Engineer: What is the target, and which sequences do we start from?
Target: MAPTIVRDGQFRLFFFSREEKRIHVHVAHPDGEAKFWLMPEVTLAVNMGLSPLQLRQAQAVVDAHFTEIEDAWRRHFGS
Starting binder: MSARERRLVARFKELGRMVFFPDPEKSDRELDRKFLQLEGVYNELRAMGSKEVAKYERPVANAKEEIREMLARDQ

Predicted structure:
């Protein structure tokens, strides 16, 4: 189970970047999940099952927690 | 959409969840095996002209490169 960075409403944010050069976050929701790149800006990498509204909400959550996600990523992968 | 295309799209989405959102407890070789299955289904859908998977072109290409990099590091 991947460690959770943030829970915000029905969204759970976490990451699995063992092999990826680009910082990203996975967003889980009961209806599906998505992956966002954080750099150079928050953009959708892939979506499986989220509606357009849910994607907008997920991106807003990522935007709102951007620094927290970046710090967590750095702690786990930047030793 | 034909029954064959519908079945392949469903298979693609099942495999895609495993490849795009991998289980950290699964090995890199297991992920590669799933990717090869996903790529096969993707190519079959492209060959039949399906538009249902066009939006996954970049995610599939990114996954291929990511998995190659992971396997290279395991050596």

Analyst: The target is a DUF4160 domain-containing protein from Betaproteobacteria, and the binder is a 75-residue minibinder. Everything here, structures and verdicts alike, is a prediction model's opinion of the interface; nothing was measured at a bench.

Engineer: What does the site look like?

Analyst: It has two characters. Target strands offer a greasy patch around V46 and M48, with A34 and W37 nearby. Target loops offer F16 and a charged run, R18, E19, E20 and K21. In the starting model, the binder's F20, F21 and Y56 cover the greasy patch, while D28 and R73 form salt bridges with target R18 and E19. That is our first working design.

Engineer: The first candidate pairs D28->T, at the start of helix 2, with N62->D on helix 3. Could you give me your best estimate of whether they strengthen, weaken or preserve binding?

Analyst: They strengthen it, by this estimate, so both carry forward. D28 had a salt bridge with target R18 but sat near E19, another negative charge. T28 keeps a hydrogen bond to R18. Losing the repulsion from E19 may help. Residue 62 only grazes target W37 before and after, and the pair can't be split.

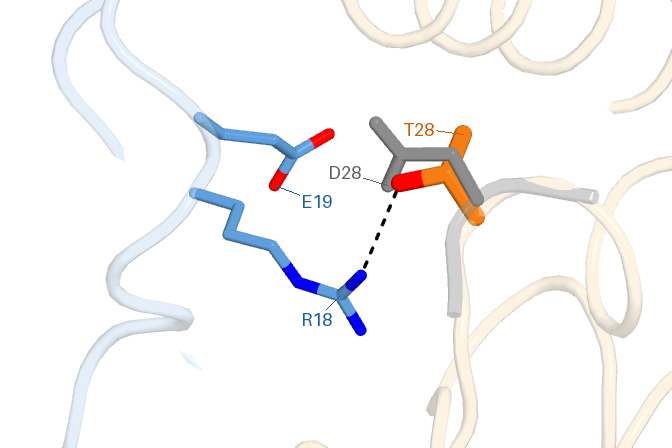
Close-up of D28->T with target R18 and E19; the old side chain is gray, the new one orange and the target's residues blue. In every panel, a dashed line is a polar contact in that particular model; the text follows the consensus of the predictions, so the two can differ.

Engineer: Next, K26->W in the loop before helix 2, with T28->E. Is this candidate predicted to strengthen or weaken binding?

Analyst: Predicted to weaken it, so the working design stands. Position 26 holds target R18 through its backbone, and that hydrogen bond survives the swap. E28, though, only brushes R18 where T28 had hydrogen bonded. That loss is a likely contributor, though W26 could also matter.

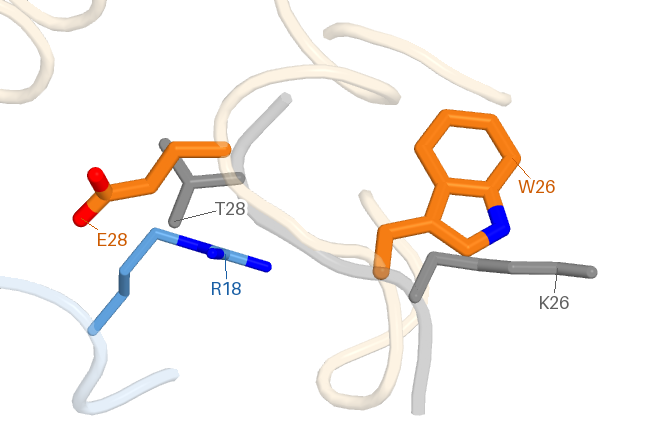
Close-up of T28->E and K26->W with target R18.

Engineer: On helix 3, D62->E comes with E69->T. Is complex formation favoured or disfavoured?

Analyst: Disfavoured, in the prediction, and neither substitution is kept. E62 still makes only light contact, now with target W37 and A45. The bigger change is at 69, where E69 had a salt bridge with target K21 and T69 has no steady contact. Threonine carries no charge to offer K21, which probably hurts.

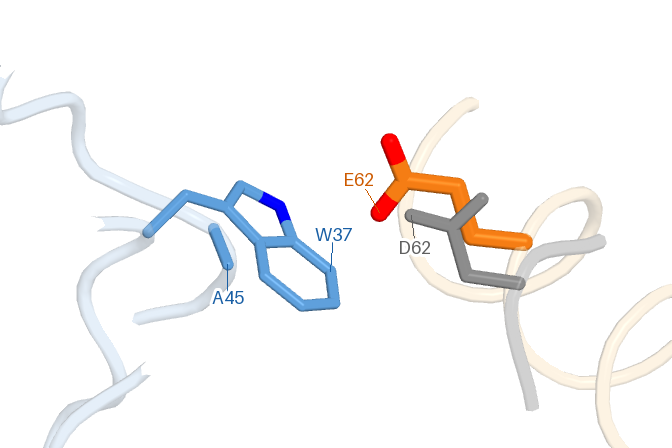
Close-up of D62->E with target W37 and A45.

Engineer: Real talk, is V41->T on helix 2 plus R68->M on helix 3 bad news for binding?

Analyst: No, good news: predicted binding rises, and both join the working design. Neither position touches the target, before or after. Elsewhere, E66 now packs against target E19 and M70 against F16, but the contacts don't show how the substitutions cause that.

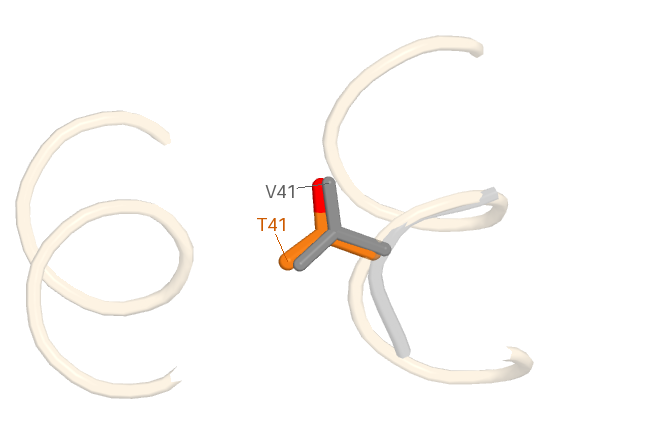
Close-up of V41->T, with no target residue close enough to be drawn.

Engineer: Now F21->K, alone, in the loop after helix 1. Does it strengthen, weaken or preserve binding, by your best estimate?

Analyst: It weakens binding severely, by this estimate, and is dropped. F21 lies against target E33, A34, V46 and M48. With K21 the model can't settle on a placement for the binder. A likely reason is that a charged side chain is a poor replacement for an aromatic ring on a greasy surface.

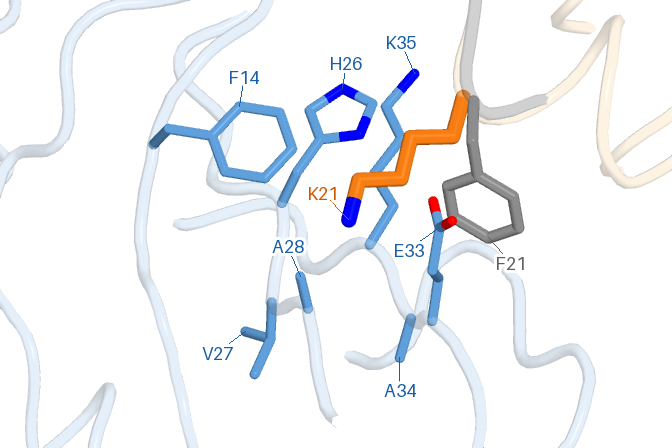
Close-up of F21->K, laid onto the earlier design's pose, with target F14, H26, V27, A28, E33, A34 and K35.

Engineer: K13->R, on helix 1: is the variant predicted to strengthen or weaken binding?

Analyst: Neither; predicted binding stays about the same, and the working design keeps K13. Both side chains pack on target M48, and both are long and positive, which probably explains the tie. Some contacts from the binder's R17 and R73 drop out of the model without a clear cost.

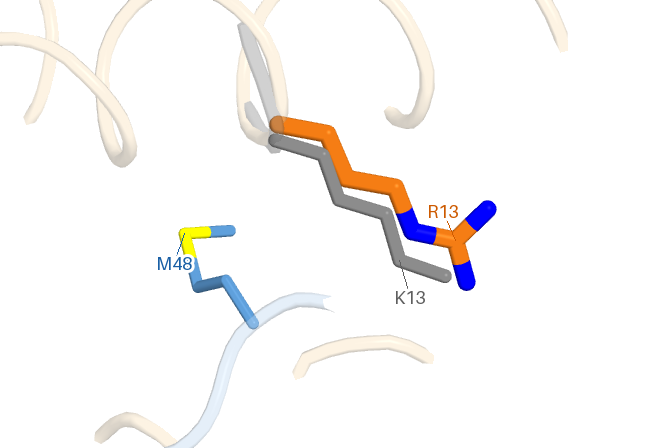
Close-up of K13->R with target M48.

Engineer: Is complex formation favoured or disfavoured by P24->I, in the same loop as F21?

Analyst: Strongly disfavoured, in the prediction, so P24 stays. It packs on target M1, and the isoleucine version gets no reliable pose. Both residues are nonpolar, so greasiness isn't the issue. Proline's rigid ring may help hold the loop in shape.

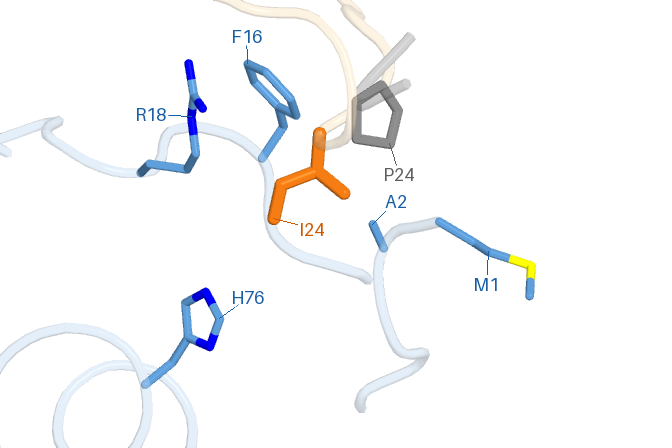
Close-up of P24->I with target M1, A2, F16, R18 and H76.

Engineer: Real talk, is E25->M in the loop with R73->E on helix 3 bad news?

Analyst: Yes, predicted binding suffers badly, and the pair is rejected. Residue 25 grazes target M1 either way. R73 had more to lose: a side-chain hydrogen bond to the backbone of target R18 and a salt bridge with E20. E73 keeps no steady contact, and its negative charge probably suits neighbours E19 and E20 poorly.

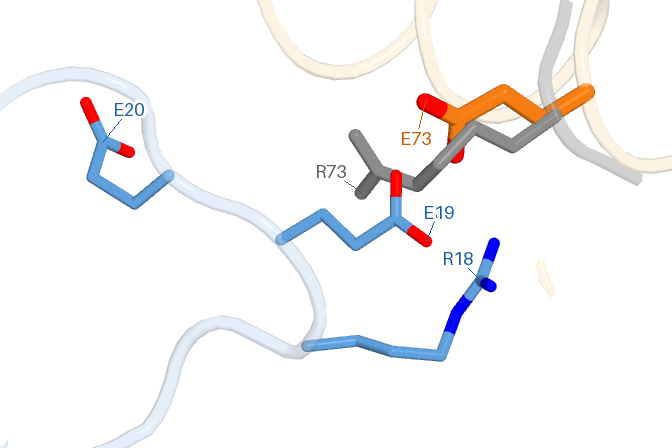
Close-up of R73->E with target R18, E19 and E20.

Engineer: R73->E returns, this time with Y56->S, also on helix 3. What's your best estimate: stronger, weaker or preserved?

Analyst: Much weaker, by this estimate, and the working design is unchanged. Y56 packs on target V46 and M48 and hydrogen bonds to the backbone of N47; R73 has the contacts just described. The variant has no dependable pose. Serine is too small to replace that ring, and the reversed charge at 73 may add to the damage, but the pair doesn't separate them.

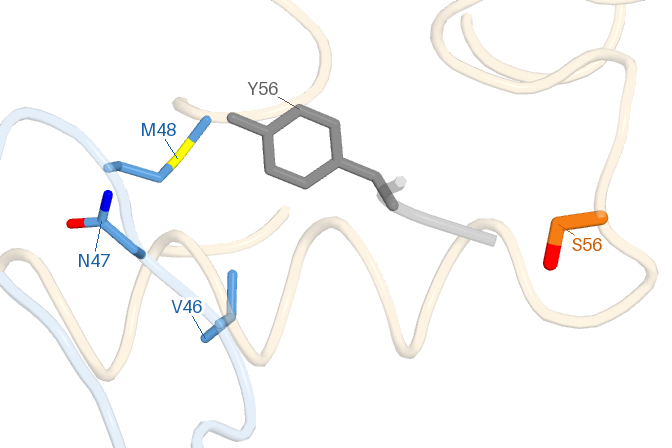
Close-up of Y56->S, laid onto the earlier design's pose, with target V46, N47 and M48.

Engineer: E69->D, by itself on helix 3. Is it predicted to strengthen or weaken binding?

Analyst: Predicted to strengthen it, so D69 is carried forward. In the current working design, E69 barely reaches target K21, while D69 forms a salt bridge with it. The charge is the same, so the shorter side chain seems to fit better here.

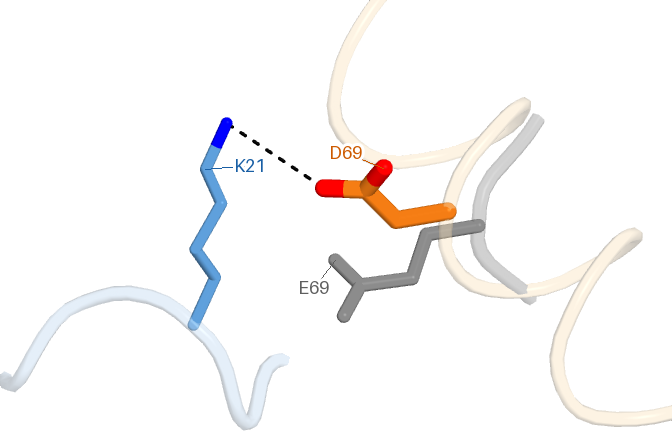
Close-up of E69->D with target K21.

Engineer: Does the model favour or disfavour complex formation with A61->V and D74->E, both on helix 3?

Analyst: It favours it, and both enter the working design. V61 touches nothing on the target, as A61 did. E74 gains a light brush with target R18, an opposite charge, but that is thin evidence. The contacts don't really explain the gain.

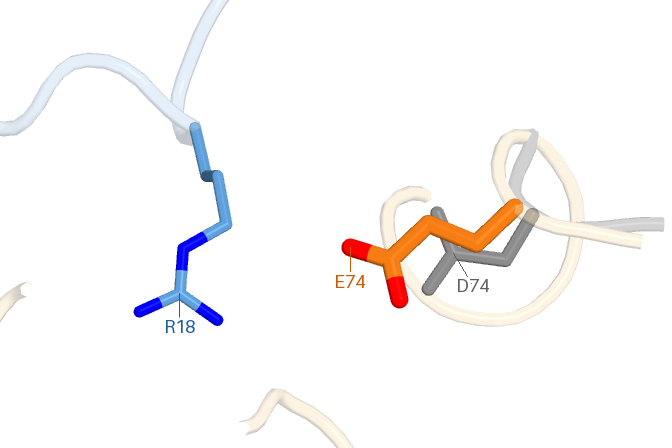
Close-up of D74->E with target R18.

Engineer: Y56->W with E74->A: real talk, is that bad news for binding?

Analyst: Yes, predicted binding drops sharply, and neither is kept. W56 still packs on target V46 and M48, so the listed contacts at 56 don't account for the fall. Elsewhere, R73 loses its hydrogen bond to the backbone of target R18, and E66 shifts towards E20, a like charge. Those shifts may contribute.

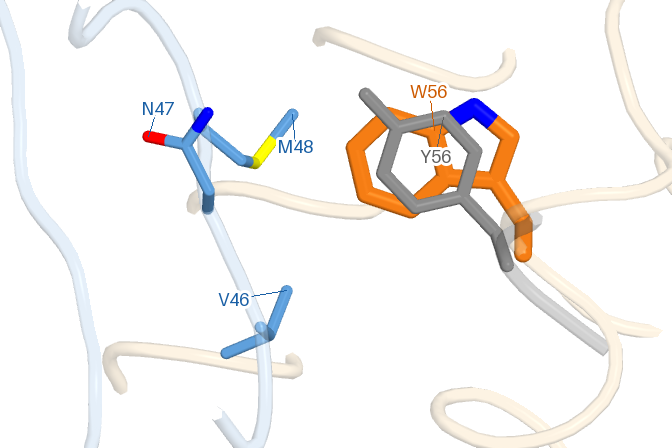
Close-up of Y56->W with target V46, N47 and M48.

Engineer: The loop's K26->V now comes with K55->Q on helix 3. Best estimate: strengthens, weakens or preserves?

Analyst: Weakens, and by a lot, by this estimate; the working design holds. The backbone of residue 26 keeps its hydrogen bond to target R18, and residue 55 never touches the target. E66 and M70 lose their packing on target E19 and F16, but nothing listed explains so large a drop.

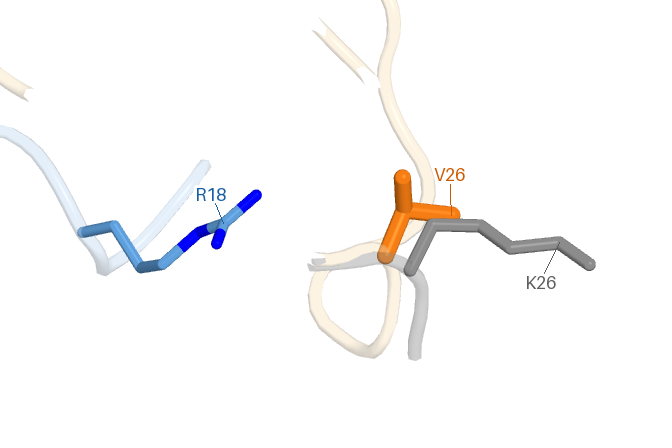
Close-up of K26->V with target R18.

Engineer: Is R73->H, alone, predicted to strengthen or weaken binding?

Analyst: Predicted to weaken it, so R73 remains. H73 hydrogen bonds to target E19, but gives up the salt bridge with E20 and the hydrogen bond to the backbone of R18. Histidine is shorter and usually uncharged, so it probably can't cover both.

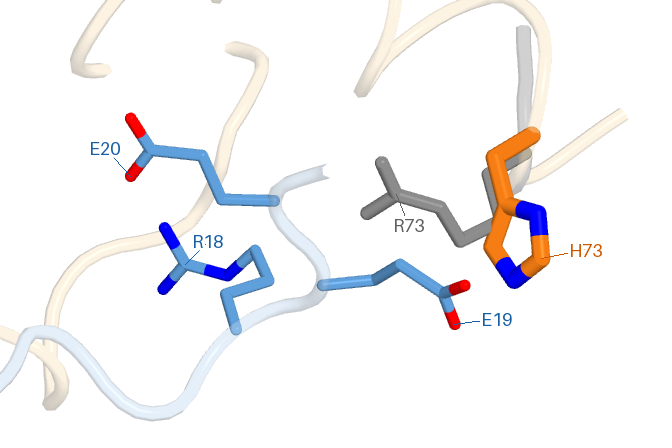
Close-up of R73->H with target R18, E19 and E20.

Engineer: On helix 1, E14->R and M18->Q. Is complex formation favoured or disfavoured?

Analyst: Neither; predicted formation is about unchanged, and the working design stays as it was. Neither position has a steady contact with the target in either version, which fits the flat result.

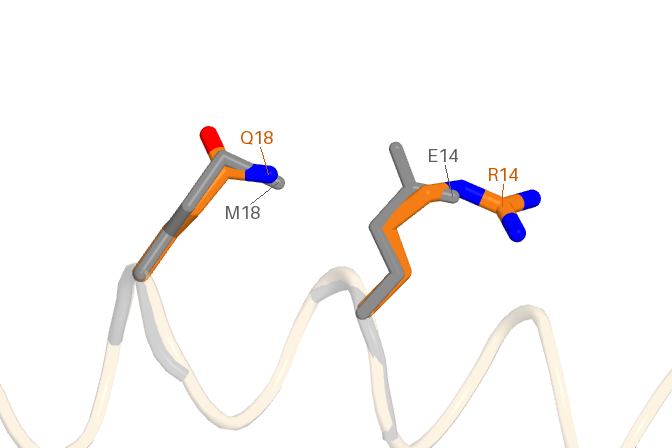
Close-up of E14->R and M18->Q, with no target residue close enough to be drawn.

Engineer: P24->I again, now on the updated working design. Real talk, bad news?

Analyst: Yes, predicted binding falls heavily, and P24 stays. Here P24 packs on target M1 and its backbone hydrogen bonds to R18. I24 only skims F16 and R18, and D69 loses its salt bridge with K21. Proline's stiffness again looks like a plausible reason.

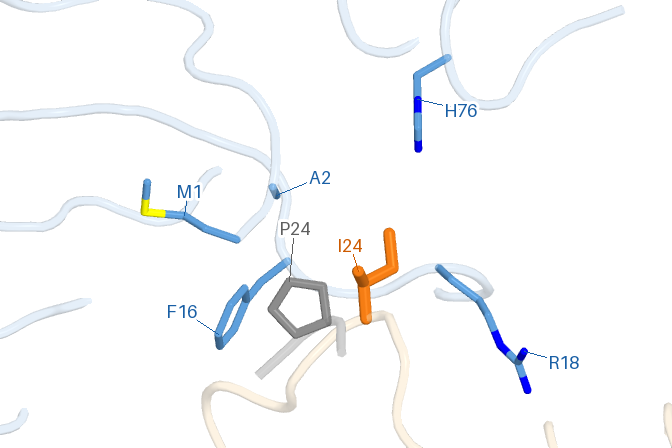
Close-up of P24->I in the updated design, with target M1, A2, F16, R18 and H76.

Engineer: E66->K with R73->L, both on helix 3. Does the pair strengthen, weaken or preserve binding?

Analyst: It weakens binding greatly, by this estimate, and is not adopted. E66 packs on target E19 despite the like charge; K66 instead sits near K35, another positive charge. L73 can't form the salt bridge with E20 that R73 had, and D69 also lets go of K21. Losing R73's charge probably matters, but the pair leaves the shares open.

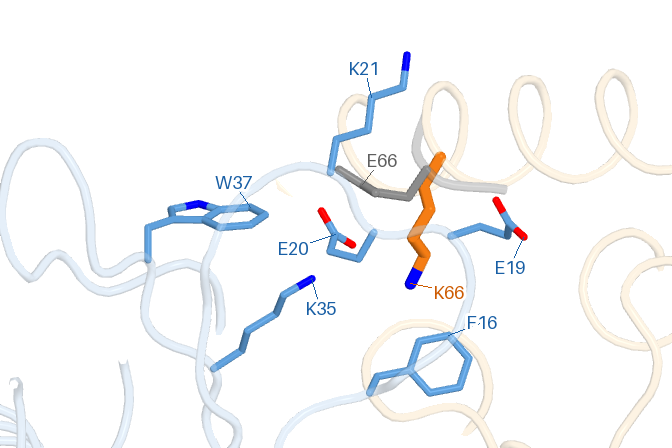
Close-up of E66->K with target F16, E19, E20, K21, K35 and W37.

Engineer: So which design is best overall?

Analyst: The working design after A61->V and D74->E. It also carries D28->T, N62->D, V41->T, R68->M and E69->D, and is predicted to be far better than the start, with a confident interface.
Final binder: MSARERRLVARFKELGRMVFFPDPEKSTRELDRKFLQLEGTYNELRAMGSKEVAKYERPVVDAKEEIMDMLAREQ

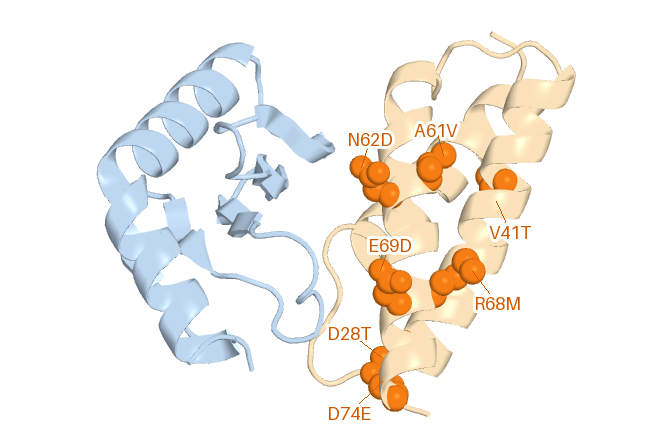
The whole final complex, target pale blue and binder pale orange, with side chains that differ from the start as orange spheres.

Engineer: What does this target want from a binder?

Analyst: The predictions favor an aromatic core on target V46 and M48. F21 is the clearest case, since lysine alone ruins it. F20 packs there too but was never varied. Y56 looks best left as tyrosine, though serine and tryptophan were both tried only in pairs. Keep P24, because isoleucine fails there twice.

Around the charged loop, match the charges. Position 73 wants arginine: histidine alone is worse, and glutamate and leucine fail in pairs. Position 69 wants a negative charge facing target K21, with aspartate preferred to glutamate. Threonine at 28 looks suitable for target R18, though its evidence comes from pairs. Position 13 accepts lysine or arginine.

Avoid a charge in place of F21 and a negative charge at 73. Be careful at K26 as well: its contact is through the backbone, yet both pairs that changed it lost. And don't ignore residues away from the interface, since V41->T with R68->M helped for reasons the contacts don't reveal.